Interviewer: The target is a DUF3168 domain-containing protein from Limosilactobacillus, possibly a single domain of it.

Target sequence: MGPEADLIVQVKKALHQVRAPVYYDGQKHDAEYPQVIIDLSNIQNEPRSYKGIEETKLTISVDVYSKIERLDILLDISNQVRNIMQQVRCAHWRSEFDDYSVRILVDESYQGESLKRAAFLFDFITYGIAIKKGND

Starting minibinder: MPRRRARRLSELSPEELERFLRLLERLRELEEEIAASGAEAFDEYADVSDEMDEIAGPGAGIPEIVREIEARR

Backbone model:
């Protein structure tokens, strides 16, 4: 078990609170909006710190989609995502939230429908250190 | 009421250890599927991990028991 899968699972569990269905990228689902898509977009291992602890930077992409005319829904769900994601941590490994970015653009569904999209990138730092005092 | 603290390998009954090892094998298979872009494997991974937490306890339970198992050879 590694921090990468741990973090992705915790992201999906945490985002269950938002008022839209949440899917992993590539997961089969209906083209109904709003919806949220999550993916692990980047893994970067860093040289050991001066304490010998291995650090891995993980970037989680979170895409919020709404119908093109519903910017209000897009922004509401995006606020929920932003607030929730800053609190997400691995369940079994020490981890920290680093920073995020978002851009808002027009995109196309796999069925050709125009959509509004908030494209988040959330950066986390994970450590190869198990959580010593339990998950809370 | 079930106990909710991290456990060590020595605290598992033989039956708990056998179940944990089967779940660990399945978890490792799912990790390989996820690496091969198997997005649907994440939901089962979450379920398997939750079952392992029931045996091992939260937080460090799974990682520490796995580390102890691997250290035995």
């Amino acid at each position: 078990m590694g921090p990468e899968a741990d973090l992705i699972v915790q992201v999906k569990k945490a985002l269950h609170q938002v008022r839209a269905p949440v899917y992993y990228d590539g997961q089969k689902h209906d083209a109904e909006y709003p919806q949220v898509i999550i993916d692990l977009s980047n893994i970067q291992n860093e040289p050991r710190s001066y304490k010998g602890i291995e650090e891995t930077k993980l970037t989680i992409s979170v895409d919020v989609y709404s119908k093109i005319e519903r910017l209000d829904i897009l922004l509401d769900i995006s606020n929920q995502v932003r607030n929730i994601m800053q609190q997400v941590r691995c369940a079994h490994w020490r981890s920290e939230f680093d920073d995020y970015s978002v851009r808002i653009l027009v995109d196309e569904s796999y069925q050709g429908e125009s959509l509004k999209r908030a494209a988040f990138l959330f950066d986390f730092i994970t450590y190869g250190i198990a959580i010593k005092k339990g998950n809370d | 009421m079930p106990r909710r603290r991290a456990r060590r390998l020595s605290e598992l009954s033989p039956e708990e250890l056998e179940r944990f090892l089967r779940l660990l094998e399945r978890l490792r298979e799912l990790e390989e599927e996820i690496a091969a872009s198997g997005a649907e494997a994440f939901d089962e991974y979450a379920d398997v991990s939750d079952e392992m937490d029931e045996i091992a306890g939260p937080g460090a339970g799974i990682p520490e028991i796995v580390r102890e198992i691997e250290a035995r050879r």

Designer: All structures and outcomes here come from computation, not from experiment.

Interviewer: The first trial makes S37G and V66A in the binder. Is this variant predicted to bind less well than the starting design?

Designer: No, better, so it becomes the running best. Neither loop position 37 nor position 66 in helix 3 keeps steady contact with the target, before or after. Binder E31 and D53 gain packing against target M1 and H92, respectively, so the benefit may be indirect.

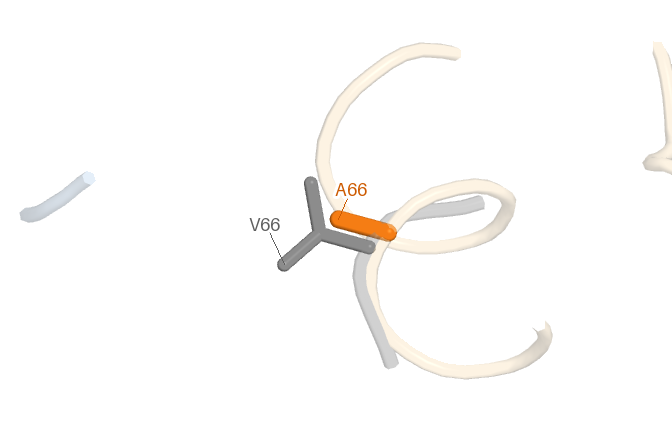
V66A, with no target residue near enough to draw; close-ups show old side chains in gray, new ones in orange and target residues in blue. In every panel, a dashed line is a polar contact in that particular model; the text follows the consensus of the predictions, so the two can differ.

Interviewer: What verdict would you give A35L with A60E?

Designer: Favourable; predicted binding goes up, and both are carried forward. In helix 1, L35 reaches target E4, where alanine had no lasting contact. Loop residue 60 gives up packing against target A130 and a backbone hydrogen bond to I131, and only grazes H92, W93 and R94. The binder also settles differently, bringing its I34 against target A5. Neither mutation can be credited separately.

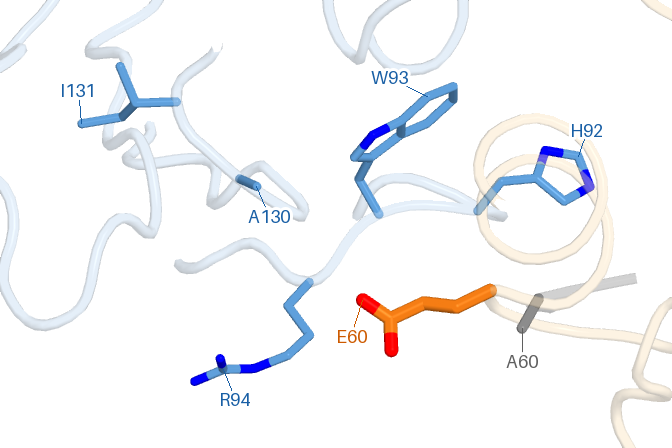
A60E with target H92, W93, R94, A130 and I131.

Interviewer: What happens to binding in the E31D variant?

Designer: It is predicted to go down. From helix 1, E31 hydrogen-bonds to the backbone of target M1 and G2 and lies against M1 and A5, despite the like charge of E4 nearby. Aspartate keeps only the M1 packing. Being one carbon shorter, it probably reaches this site poorly.

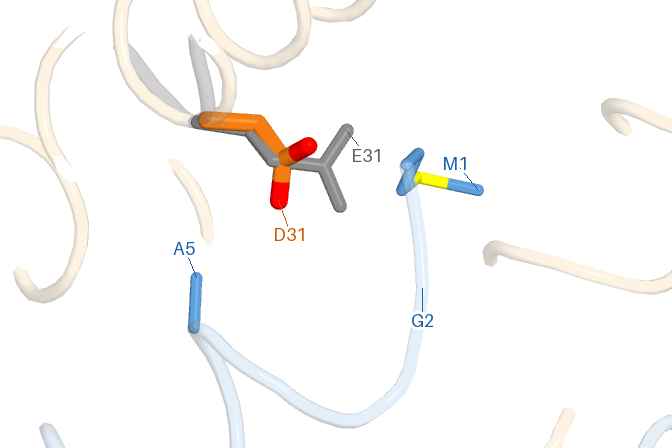
E31D with target M1, G2 and A5.

Interviewer: Would I34L with F42E be a gain or a loss?

Designer: A large predicted loss. L34 leaves target A5 and just brushes V9 and Y24. In helix 2, F42 rested against target I8 and Y24; glutamate keeps Y24 and forms a salt bridge with K12, but loses I8. A charge may be a poor substitute for a ring on this hydrophobic patch, though either mutation could be responsible.

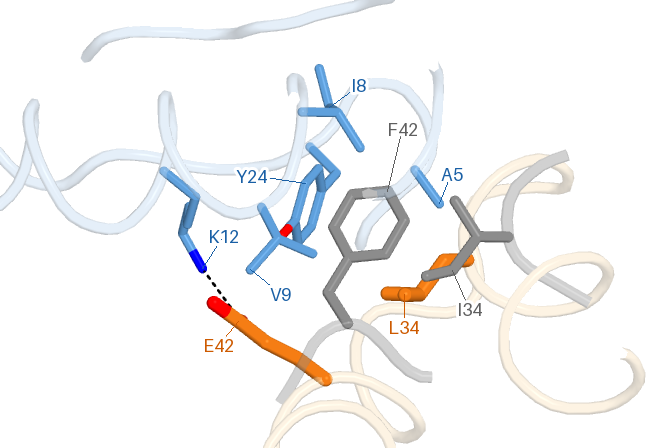
F42E and I34L with target A5, I8, V9, K12 and Y24.

Interviewer: Describe the predicted consequence of F42E with E60T.

Designer: Decline, and a steep one. The model cannot place the binder reliably, so there are no new contacts to read. Both variants carrying F42E fare badly, which suggests the ring against target I8 and Y24 matters, but neither isolates it.

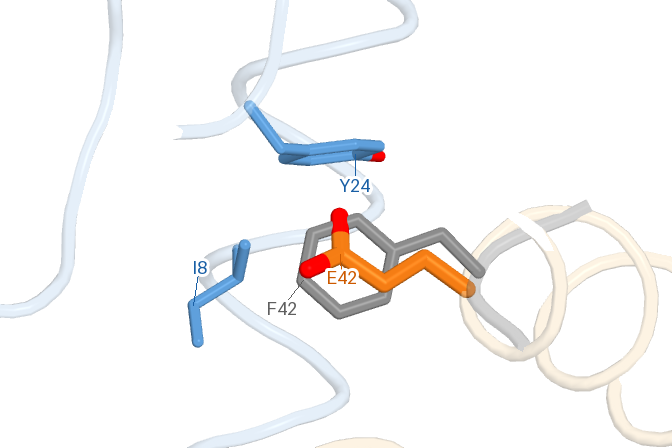
F42E overlaid on the earlier design's pose, with target I8 and Y24.

Interviewer: Is the F42Y variant expected to bind less well than the running best?

Designer: No, about as well, and F42 stays. Tyrosine covers target I8 and Y24 as phenylalanine does. The shared aromatic ring seems to do the work, with no evident benefit from the hydroxyl.

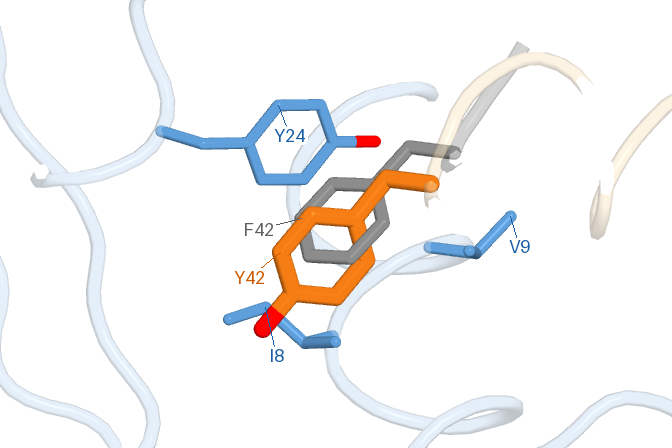
F42Y with target I8, V9 and Y24.

Interviewer: What is your verdict on E31I?

Designer: Strongly unfavourable; predicted binding falls a long way. Isoleucine still touches target M1, but loses A5 and has no side-chain group to hydrogen-bond with the backbone of M1 and G2. Removing the like charge near target E4 apparently cannot compensate.

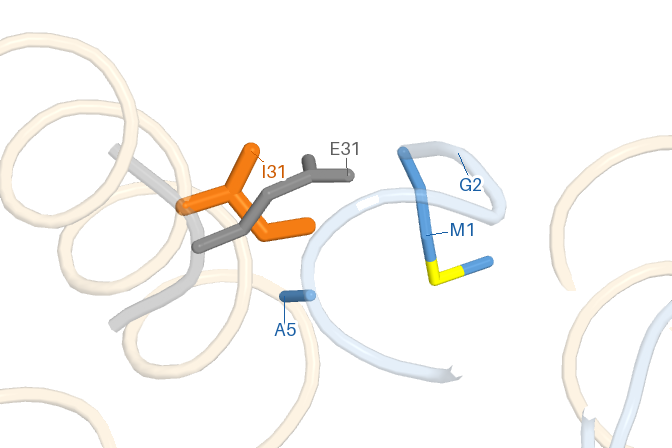
E31I with target M1, G2 and A5.

Interviewer: What happens to binding with D53I and E60A?

Designer: It likely goes down, by the prediction. In helix 2, isoleucine keeps the packing against target H92 but drops aspartate's hydrogen bond to it. A60 merely skims H92 and I129. Binder S49 and G59 form new hydrogen bonds to H92, so the lost bond is at best a partial explanation, and the two mutations are not separated.

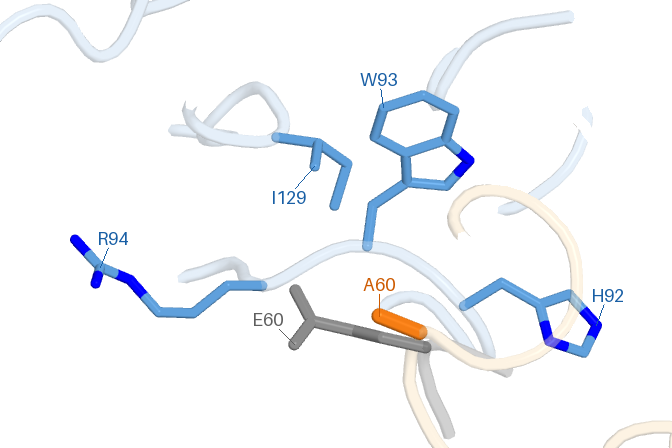
E60A with target H92, W93, R94 and I129.

Interviewer: Would E31R with P63A be a gain or a loss?

Designer: A heavy predicted loss, with no dependable docked structure. Arginine cannot accept the backbone hydrogen bonds that glutamate does, while alanine removes the helix 3 proline ring lying against target H92 and W93. Two separate contact regions change at once, and either could account for it.

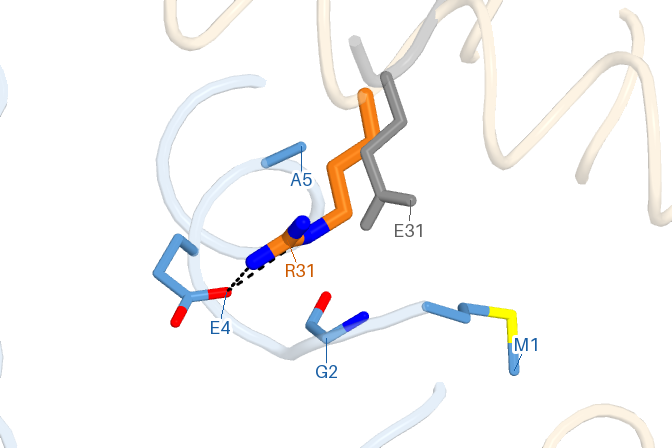
E31R with target M1, G2, E4 and A5.

Interviewer: What does Y45V do to predicted binding?

Designer: Collapse. In helix 2, Y45 spans target A5, D6 and V9; with valine, the binder's position becomes uncertain. Valine is probably too short to cover that stretch of target helix, and it is also less suited to a helix itself.

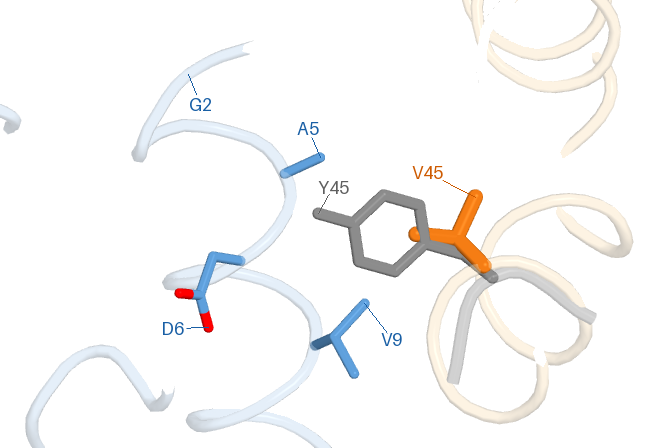
Y45V superimposed on the earlier design's pose, with target G2, A5, D6 and V9.

Interviewer: Is the variant with G59L and E60Y predicted to bind less well than the running best?

Designer: Yes, far less well. The larger loop residues remain peripheral, L59 near target A91 and H92, and Y60 near H92 and W93. Binder P63 loses its contact with H92. Replacing a flexible glycine might strain the loop, but the contacts alone don't explain so large a drop.

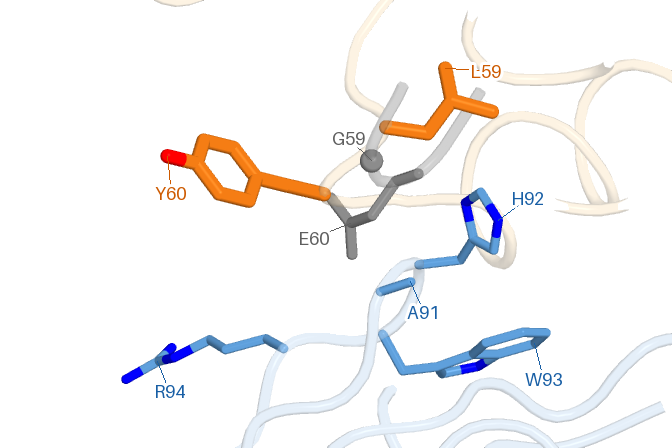
E60Y and G59L with target A91, H92, W93 and R94.

Interviewer: What verdict would you give E31P with Y45P?

Designer: Very unfavourable; predicted binding plunges and no credible complex emerges. The side chains that engage target M1, G2, A5, D6 and V9 are gone. Proline also lacks the backbone hydrogen a helix needs, so helices 1 and 2 may both be distorted.

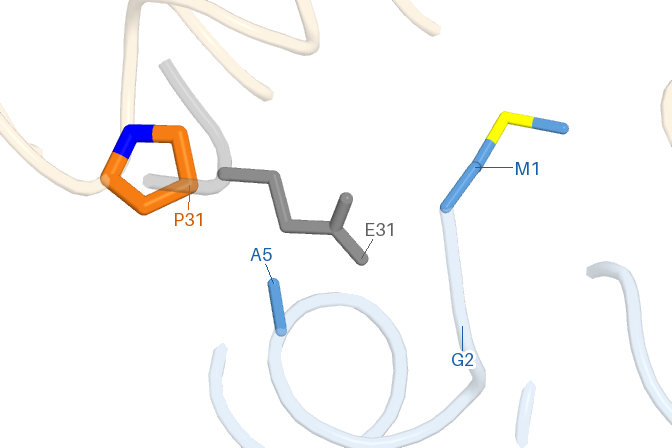
E31P placed on the earlier design's pose, with target M1, G2 and A5.

Interviewer: What happens to binding in the P63F variant?

Designer: It is expected to fall sharply. Phenylalanine keeps proline's contacts with target H92 and W93 and adds M1, while binder Y45 loses target D6. The contacts don't readily explain this. Perhaps compact, rigid proline shapes helix 3 in a way the bulky ring cannot.

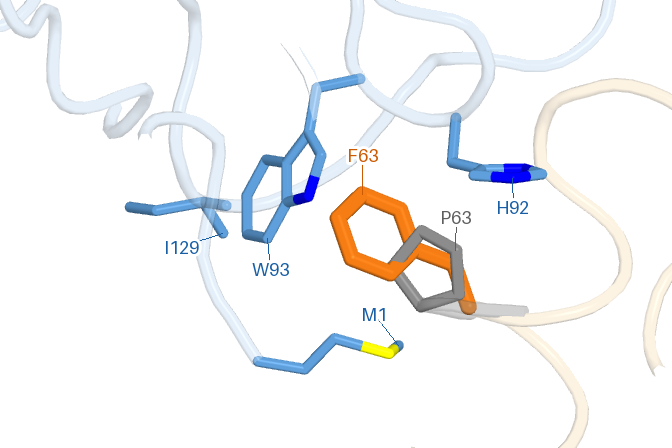
P63F with target M1, H92, W93 and I129.

Interviewer: Would I34V be a gain or a loss?

Designer: A predicted gain, giving a new running best. In helix 1, isoleucine touched target A5; valine meets both A5 and V9, and neighbouring binder L35 now reaches A5 too. Trimming a methyl group may let the two helices nest more closely.

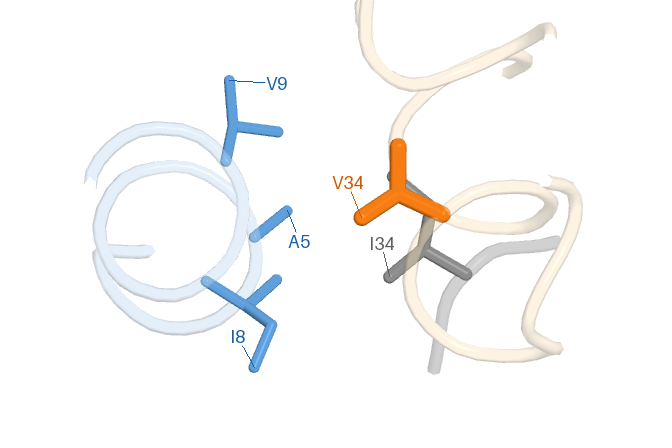
I34V with target A5, I8 and V9.

Interviewer: Sum up the predicted effect of E64D.

Designer: Decline. In helix 3, E64 lies against target I129, whereas the shorter aspartate only glances off R94. The binder moves, making some new contacts but losing those from its L24 to target M1 and its E31 to A5, along with the hydrogen bond from its D53 to H92. Glutamate's length may help hold the arrangement.

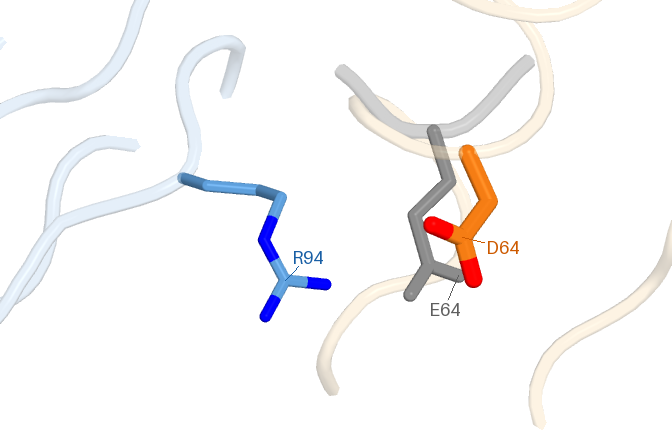
E64D with target R94, the old binder overlaid on the new pose.

Interviewer: Is the variant with E31D and G37S expected to bind less well than the running best?

Designer: Yes, much less well. D31 touches target M1 and hydrogen-bonds to its backbone, but loses G2 and A5. S37 gives up glycine's faint contact with target Y24. The binder repositions, gaining a salt bridge from its D50 to target K13 but losing packing at its L35, F42 and Y45. E31D was unfavourable alone too, though in an earlier design, so the share due to G37S is unclear.

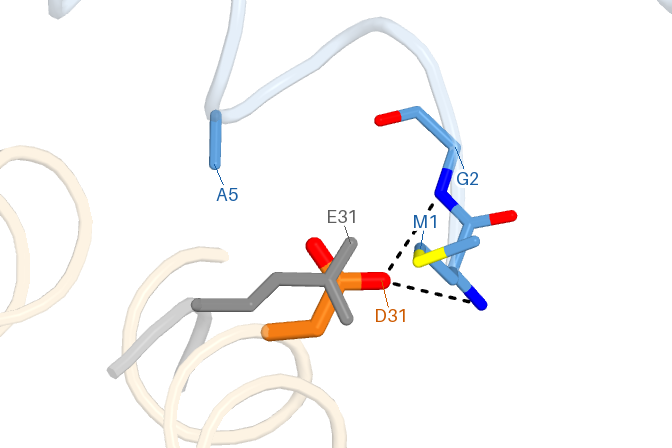
E31D with target M1, G2 and A5.

Interviewer: What is your verdict on E31A with L35D?

Designer: Highly unfavourable; predicted binding drops steeply, and the binder has no trustworthy placement. Alanine cannot make glutamate's hydrogen bond to the backbone of target G2. Aspartate replaces the leucine lying against target E4 and A5, and might be repelled by E4. Both changes could contribute.

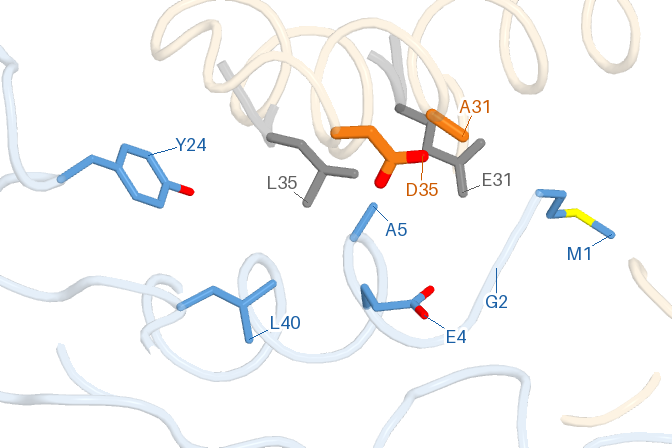
E31A and L35D with target M1, G2, E4, A5, Y24 and L40.

Interviewer: Which design comes out best overall?

Designer: The one carrying I34V, A35L, S37G, A60E and V66A. It is predicted to bind far better than the start, with a confidently modelled interface.

Its sequence: MPRRRARRLSELSPEELERFLRLLERLRELEEEVLAGGAEAFDEYADVSDEMDEIAGPGEGIPEIAREIEARR

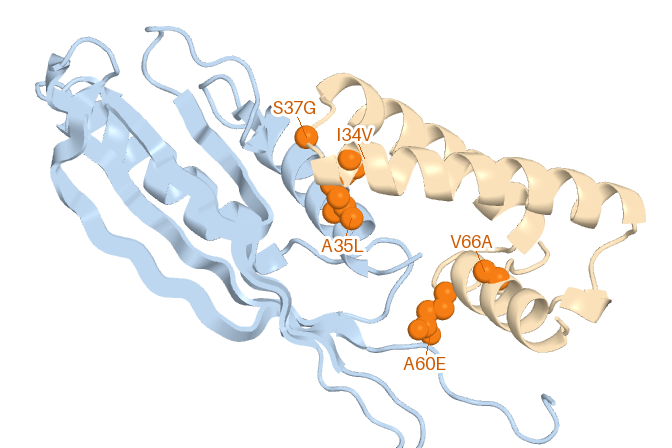
The whole final complex, with the target in pale blue, the binder in pale orange and side chains that differ from the start as orange spheres.

Interviewer: What does this target want from a binder?

Designer: Around the target's N-terminus and the helix that follows, the predictions favour glutamate at binder position 31, long enough to lie against M1 and A5 while hydrogen-bonding to the G2 backbone. They favour a small hydrophobic valine at 34 against A5 and V9, a phenylalanine or tyrosine at 42 over I8 and Y24, and tyrosine at 45 across A5, D6 and V9. Leucine at 35 fits against E4 and A5, though it is never tested alone.

Around target H92, W93 and I129, they favour compact proline at binder position 63 and glutamate at 64. Aspartate at 53, hydrogen-bonded to H92, has support only from a paired change.

They argue against shortening the binder's E31, Y45 or E64, making position 31 hydrophobic, or adding bulk at 63. With less certainty, they also discourage acidic residues at 35 and 42, large side chains at 59 and 60, and prolines within helices 1 and 2.